The starting design is a 69-residue minibinder that lays two helices against an HPt domain-containing protein from Thioclava.

Target sequence: MVNVQTENHGVNLVIAQIRRDFVASLLQRSLTLEALKLAAAAAQDKDQAVFEIGAMAHKIAGVAGTLGFDRLSEISLALDTLIGPAGGGNHATTESWTKVQDLVETLLDEMEALMDQADS

Starting binder sequence: SSEIAIALIKFLRRRIKKLEDKLAKIKAKLKSANSEEQKRKYKKALKKINSQIKFLKKQMDKQIEELKA

Predicted complex (target, then binder):
Amino acid sequence: MVNVQTENHGVNLVIAQIRRDFVASLLQRSLTLEALKLAAAAAQDKDQAVFEIGAMAHKIAGVAGTLGFDRLSEISLALDTLIGPAGGGNHATTESWTKVQDLVETLLDEMEALMDQADS
Amino acid sequence: SSEIAIALIKFLRRRIKKLEDKLAKIKAKLKSANSEEQKRKYKKALKKINSQIKFLKKQMDKQIEELKA
Repeated sequence: MVNVQTENHGVNLVIAQIRRDFVASLLQRSLTLEALKLAAAAAQDKDQAVFEIGAMAHKIAGVAGTLGFDRLSEISLALDTLIGPAGGGNHATTESWTKVQDLVETLLDEMEALMDQADS
Repeated sequence: SSEIAIALIKFLRRRIKKLEDKLAKIKAKLKSANSEEQKRKYKKALKKINSQIKFLKKQMDKQIEELKA
């Protein structure tokens, strides 16, 4: 028979560890995102890089929301929504790329903030 | 391509610098720690940060090698 208070403590510890593991994963994800941003900025045809940015944003938004990283989830969702399900198609213009780039920078800043807080 | 590698090296150097600064702060906290629990906490944090620095330095070396190619 499991004491309810003891069981809730154990579940909270597991959730806390999953949250820490997710924040640790942001190190590699931020490197990948920076590389995609730079590749997209340099490319005349940005479709593939922007598609990959959108795929990453989509995954982060779902996991972050589930784990209670609300600001990270909100930024990621905004980026995912901006890019859309198909990815890339309308991002040839300076204005549309500027919007994507701004959200990517905001996302990178939030990822860095979370990693900085976790390492304290 | 060379521009991308250089930009990535700059990003990696900035992130490594932040981690090295945090490492120094945690080393100072460990030095002034009063309990075995605090010491254990700070030693665990040091190990994690050192691993992250090692990972980023490895990625930076890869970018430097790409510049040489």

From the binder's first helix, I4, A7, L8, F11 and L12 cover a largely nonpolar patch formed by target L31, E34, A35 and L38. Further along, binder R14, R15, K18 and K22 meet the target's acidic E112, D116 and D119. The second helix rests on target L27, Q28 and L31, and its K48 pairs with target D119. All structures and outcomes here come from comparing computed models of the complex, not from measurement.

The first substitution, A33T, falls in a binder loop where alanine has no lasting contact with the target. Following A33T, the binder is predicted to bind about as strongly as before. Threonine also stays clear of the target, which probably explains the indifference, and the starting design is kept.

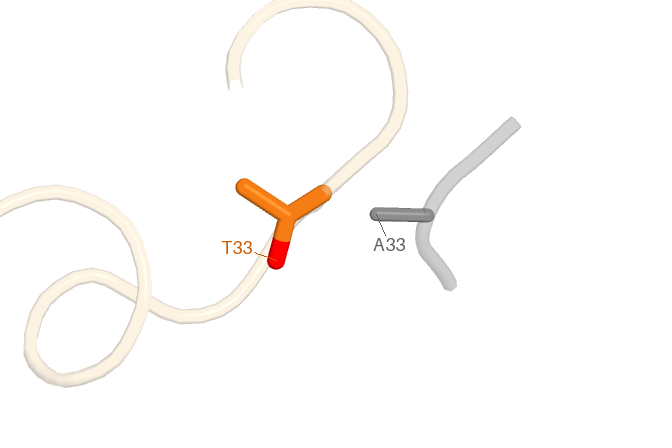
Binder A33T, with the old side chain gray and the new one orange; target residues, blue in the close-ups, are too distant to appear here. Here and below, any dashes link polar atoms that lie close in one sampled model; the text counts only contacts that most of the models share.

A7G removes a methyl group that rests against target L38 from the first helix. All told, the A7G variant is predicted to bind far more strongly, and it becomes the best design so far. Glycine only grazes L38, but binder I4 now reaches target A39, binder F11 reaches target S30, and binder K22 hydrogen-bonds to the backbone of target M115. Losing the methyl may let the helix settle closer.

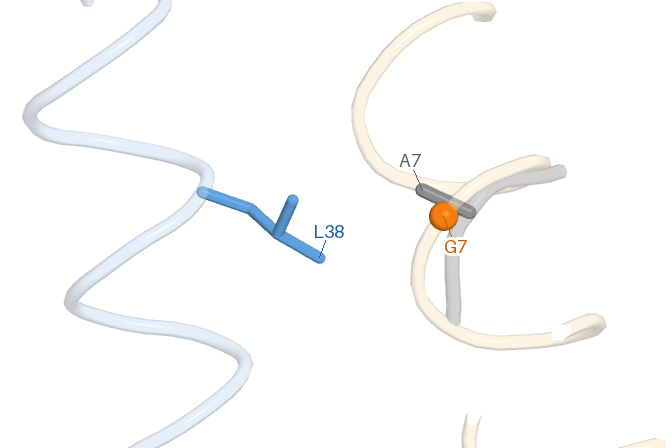
Binder A7G beside target L38.

R15H replaces a first-helix arginine that forms salt bridges with target E112 and D116. As a variant of the best design so far, R15H is a stronger binder in the prediction, and it is carried forward. Histidine gives up those bridges and lies against E112. A compact ring may suit this spot, with binder R14 and K18 still supplying charge nearby.

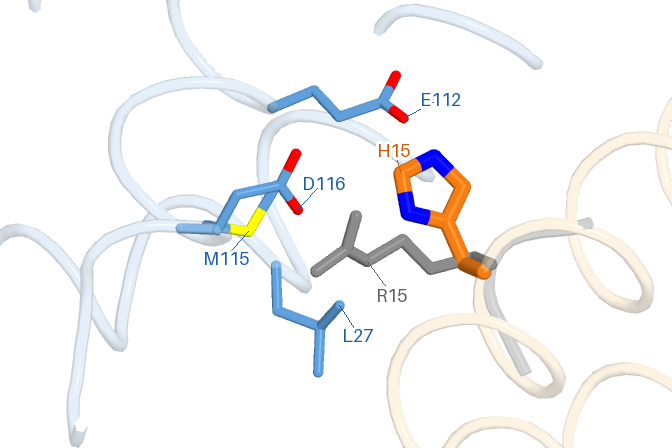
Binder R15H among target L27, E112, M115 and D116.

S1D/L8F changes the binder's terminal serine, which brushes target Q44, and a leucine seated against target E34, A35 and L38. With S1D/L8F, the binder is expected to grip far worse, and it cannot be placed reliably on the target. The ring may be too bulky for the leucine's site, though either substitution could contribute.

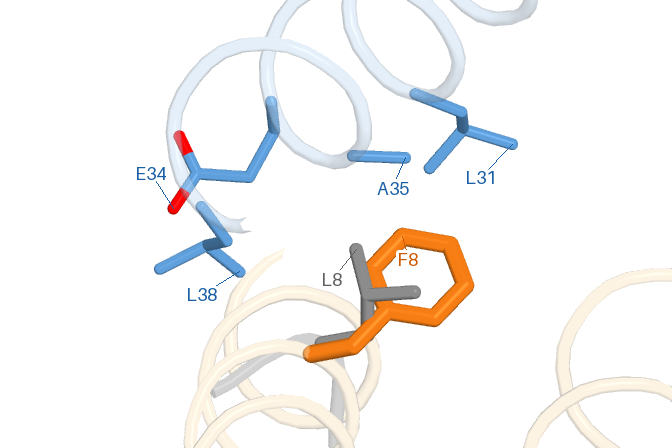
Binder L8F with target L31, E34, A35 and L38.

S1E alters only that serine near target Q44. Following S1E, the modelled binding is weaker, so serine stays. Glutamate finds no steady partner, and a small neutral residue may fit better here, although so faint an original contact explains little.

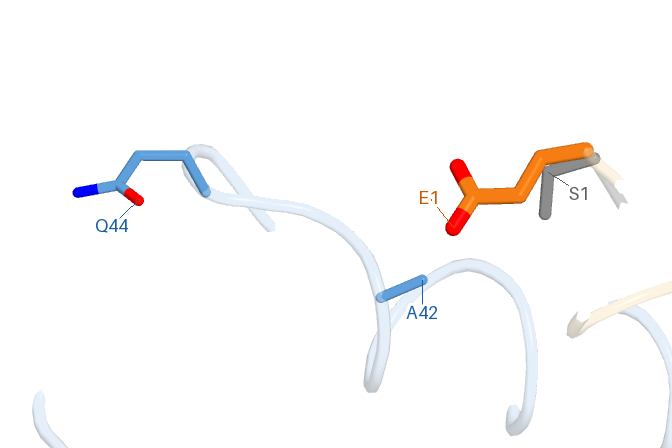
Binder S1E near target A42 and Q44.

K18H/I26K changes two first-helix residues: K18 lies against target E112 and pairs with both E112 and D116, while I26 just reaches target D119. All told, this variant is predicted to bind far more weakly. H18 hydrogen-bonds to D116, and K26 to the backbone of D119. Binder K22 trades its backbone bonds at target D116 and A118 for salt bridges, and binder A45 leaves D119. The new contacts apparently fail to repay those lost, but neither substitution can be singled out.

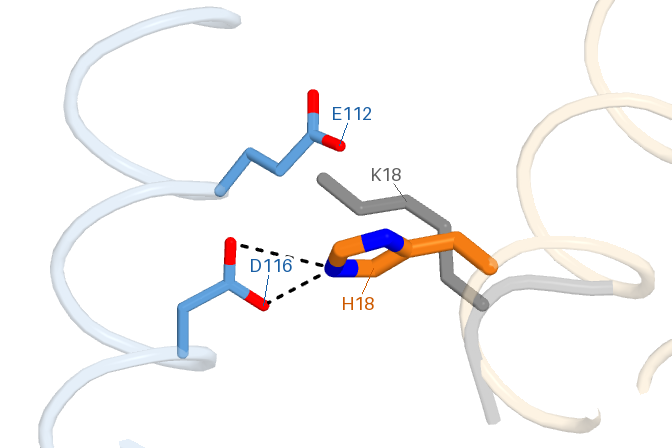
Binder K18H beside target E112 and D116.

L56M replaces a second-helix leucine that leans on target L27. The resulting variant is computed to be a far weaker binder than the best design so far. Methionine still meets L27, but binder K22 loses its bond to the backbone of target D116, and binder A45 parts from target D119. The branched leucine may help set how the binder sits, though the local contacts do not explain so large a loss.

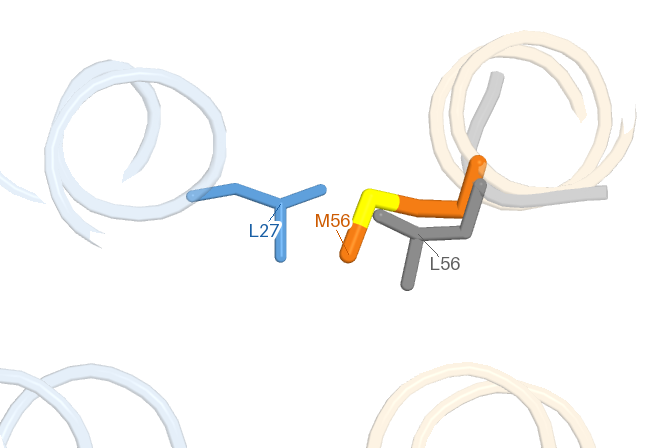
Binder L56M against target L27.

I4V/F55W alters both helices, where I4 touches target L38 and A39, and F55 touches target Q28 and L31. With I4V/F55W, the binder is predicted to grip better, and both substitutions join A7G and R15H. Valine keeps only L38, while tryptophan spans L27, Q28 and L31. The broader ring plausibly buries more nonpolar surface, but the gain belongs to the pair.

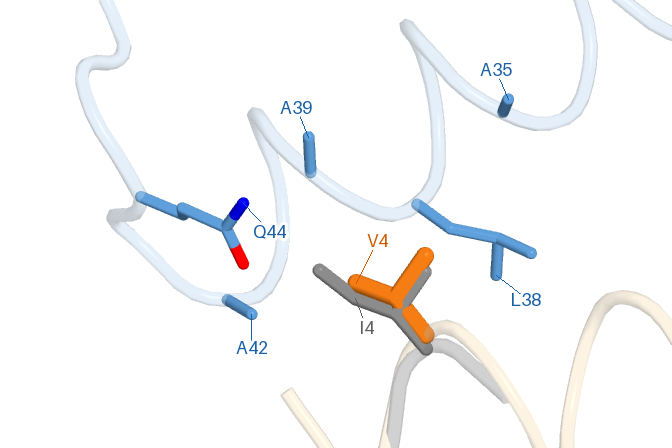
Binder I4V with target A35, L38, A39, A42 and Q44.

L12Y/L56R replaces the binder leucines that rest on target L31 and L27, respectively. Following L12Y/L56R, predicted binding is far weaker, and no dependable arrangement of the complex emerges. A large polar ring or a charge could each disrupt this leucine-on-leucine packing.

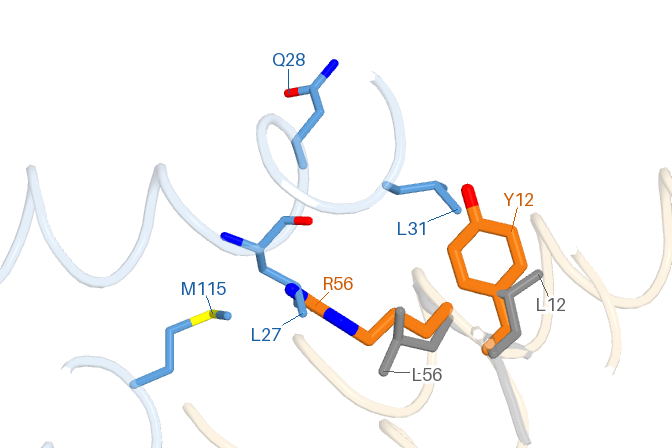
Binder L12Y/L56R, laid onto the earlier design's pose, with target L27, Q28, L31 and M115.

In F11M/K44E, the first-helix phenylalanine being replaced covers target S30, L31 and E34, and the second-helix lysine skims target Q17. All told, the variant is expected to bind far more weakly. Methionine keeps the ring's neighbours, glutamate has no stable contact, and binder H15 gains target L27. However, binder K18 stops packing against target E112, and binder K22 loses its backbone bonds to target M115 and D116. Either substitution might have shifted the binder.

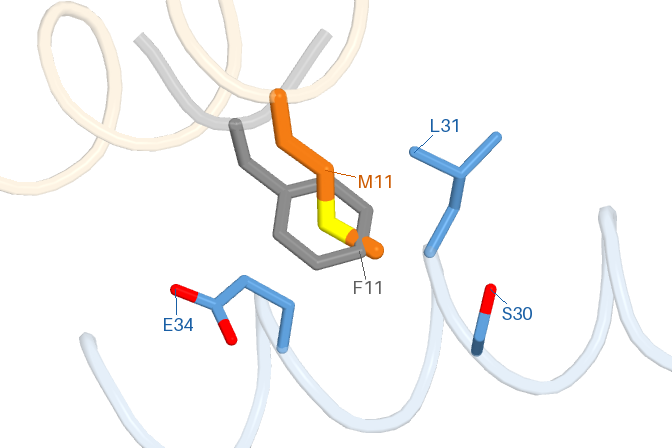
Binder F11M against target S30, L31 and E34.

F11H changes only the ring over target S30, L31 and E34. As a variant of the best design so far, F11H is a far weaker binder by prediction, with no trustworthy placement. Histidine is aromatic but smaller and more polar, which suggests that the site needs phenylalanine's broad nonpolar face.

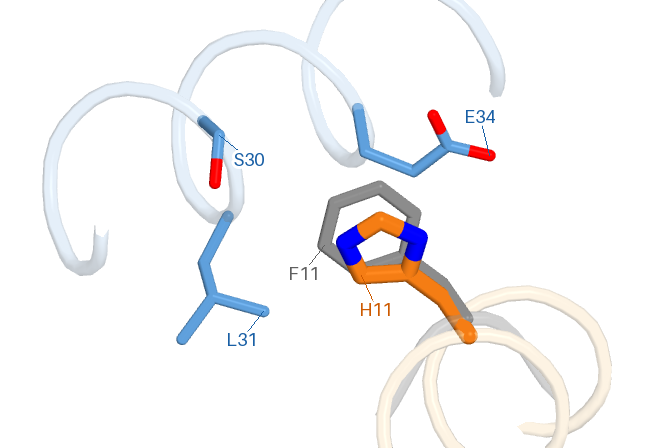
Binder F11H against target S30, L31 and E34.

L8S replaces the binder leucine nestled among target E34, A35 and L38. With L8S, the modelled grip is far worse, and the binder's position becomes uncertain. Serine probably leaves a gap and puts a hydroxyl where nonpolar atoms had been.

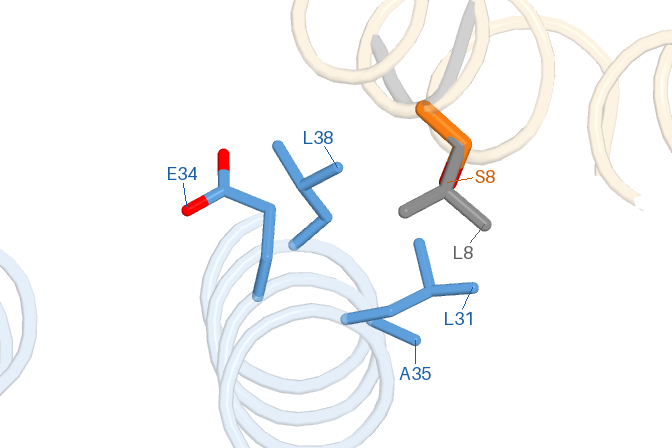
Binder L8S, laid onto the earlier design's pose, with target L31, E34, A35 and L38.

K48N/W55F acts on the second helix, where K48 forms a salt bridge with target D119 and W55 covers target L27, Q28 and L31. Following K48N/W55F, the binder is predicted to bind more weakly. Asparagine makes no lasting contact, phenylalanine misses L27, and binder K22 loses its hold on target D116. The lost charge pair and the smaller ring may both matter.

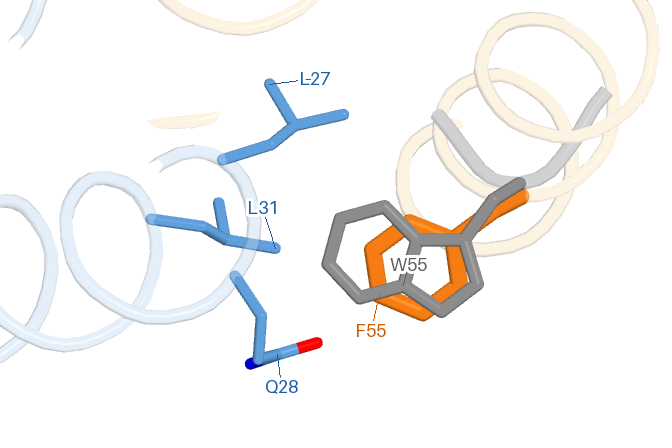
Binder W55F with target L27, Q28 and L31.

L8Q returns to the binder leucine against target E34, A35 and L38. All told, the L8Q variant binds far more weakly in the prediction and has no well-defined position. Glutamine is much nearer to leucine in size than serine is, so bulk alone seems insufficient without a nonpolar surface of suitable shape.

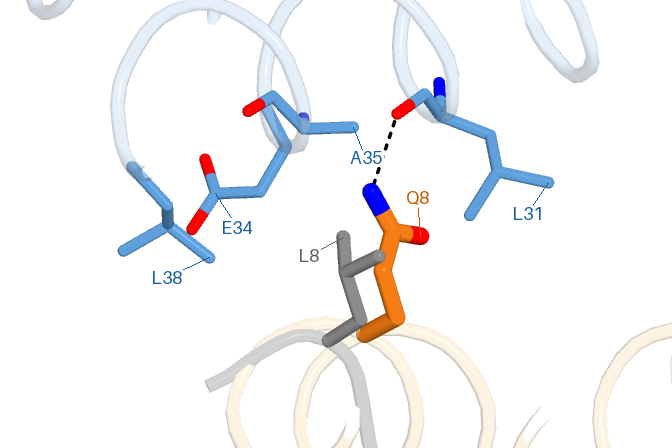
Binder L8Q with target L31, E34, A35 and L38.

K48Y exchanges the binder lysine paired with target D119 for an aromatic residue. This variant is computed to be a weaker binder than the best design so far. Tyrosine lies against target A24 instead, while binder K22 and A45 stop packing against target D116 and D119, respectively. As with asparagine, the salt bridge is gone, suggesting that it helps anchor this end of the interface.

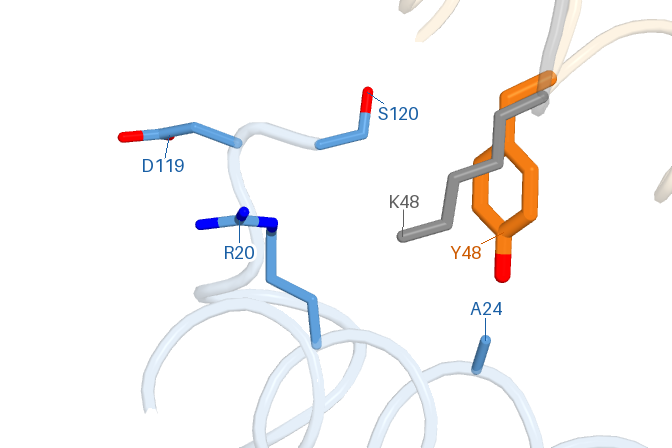
Binder K48Y among target R20, A24, D119 and S120.

R14Y replaces a first-helix arginine that forms a salt bridge with target E112. With R14Y, the predicted grip is about the same, and arginine is retained. Tyrosine lies against E112 and hydrogen-bonds to it, which may offset both the lost bridge and the contacts that binder K22 gives up at target D116.

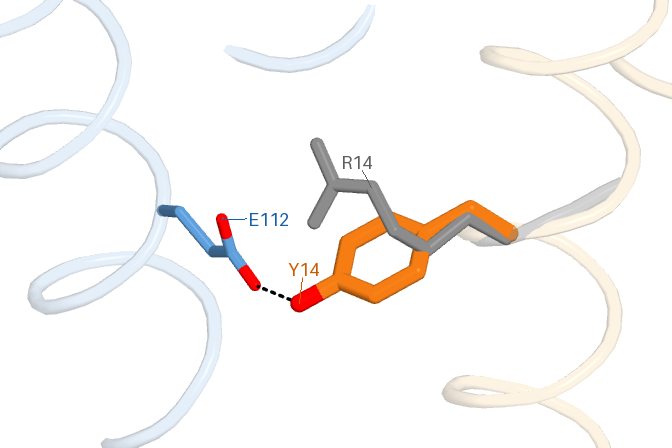
Binder R14Y beside target E112.

L8I/F11K changes the binder leucine on target E34, A35 and L38 together with the phenylalanine on target S30, L31 and E34. Following L8I/F11K, binding is expected to be far weaker, and the binder finds no reliable seat. A charge on the nonpolar patch is a plausible cause, although isoleucine's different branching may also count.

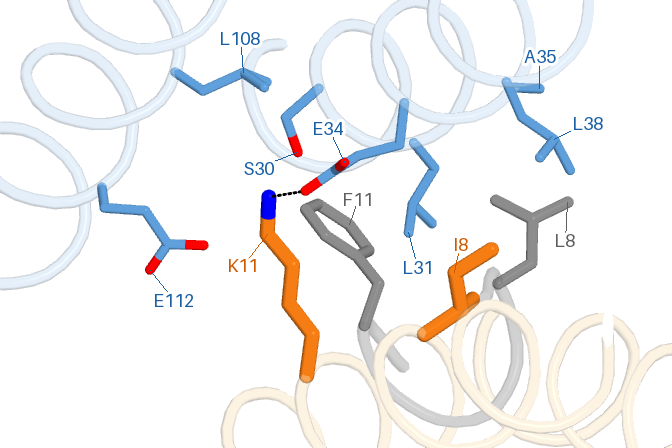
Binder L8I/F11K with target S30, L31, E34, A35, L38, L108 and E112.

Q52Y replaces a second-helix glutamine lying against target L27. All told, the Q52Y variant is predicted to bind more weakly. Tyrosine still touches L27, but packing is lost between binder K22 and target D116, and between binder A45 and K48 and target D119. The larger ring may nudge this end of the binder outward.

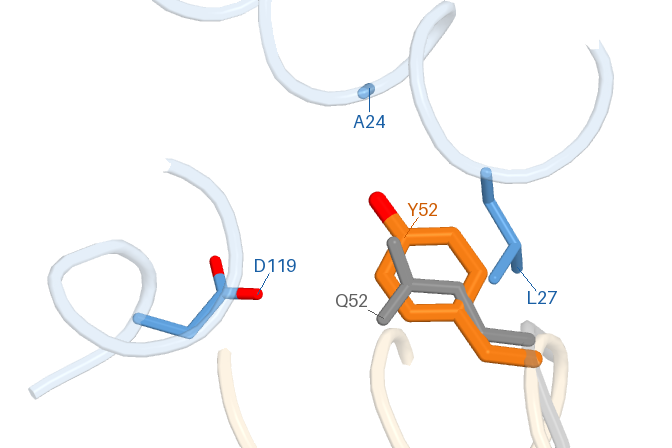
Binder Q52Y with target A24, L27 and D119.

The best design overall carries I4V/A7G/R15H/F55W. It is predicted to bind far more strongly than the starting design, with a confidently modelled interface.

Final binder sequence: SSEVAIGLIKFLRRHIKKLEDKLAKIKAKLKSANSEEQKRKYKKALKKINSQIKWLKKQMDKQIEELKA

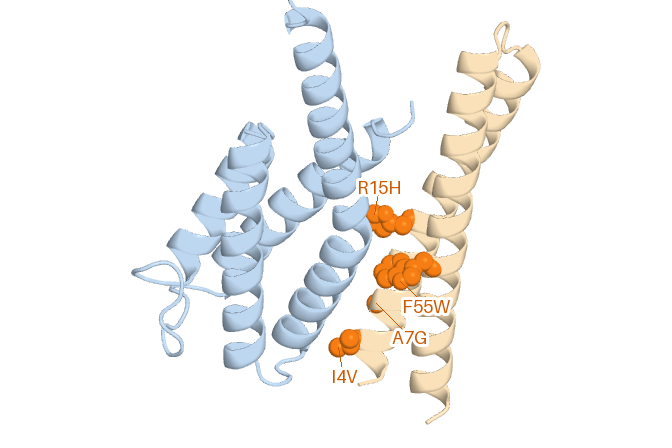
The final complex, with the target pale blue, the binder pale orange and the side chains that differ from the start as orange spheres.

The predictions favor a binder that fits closely over the target helix running from L27 to L38. Binder L8 and F11 are central, with L12 and L56 alongside: every variant that alters one of these fares far worse, although L12 is changed only in a pair. Around this core, the models prefer glycine at binder position 7, opposite target L38, and the combination of valine at 4 with tryptophan at 55.

At the target's acidic E112, D116 and D119, the predictions favor histidine at binder position 15 and keeping the lysines at 18 and 48 for salt bridges, while position 14 accepts arginine or tyrosine. Binder K22 is never substituted, but its bonds to the target backbone accompany the best design. The changes to avoid are polar side chains at binder positions 8 and 11, methionine at 56, tyrosine at 48 or 52, and an acidic residue at position 1.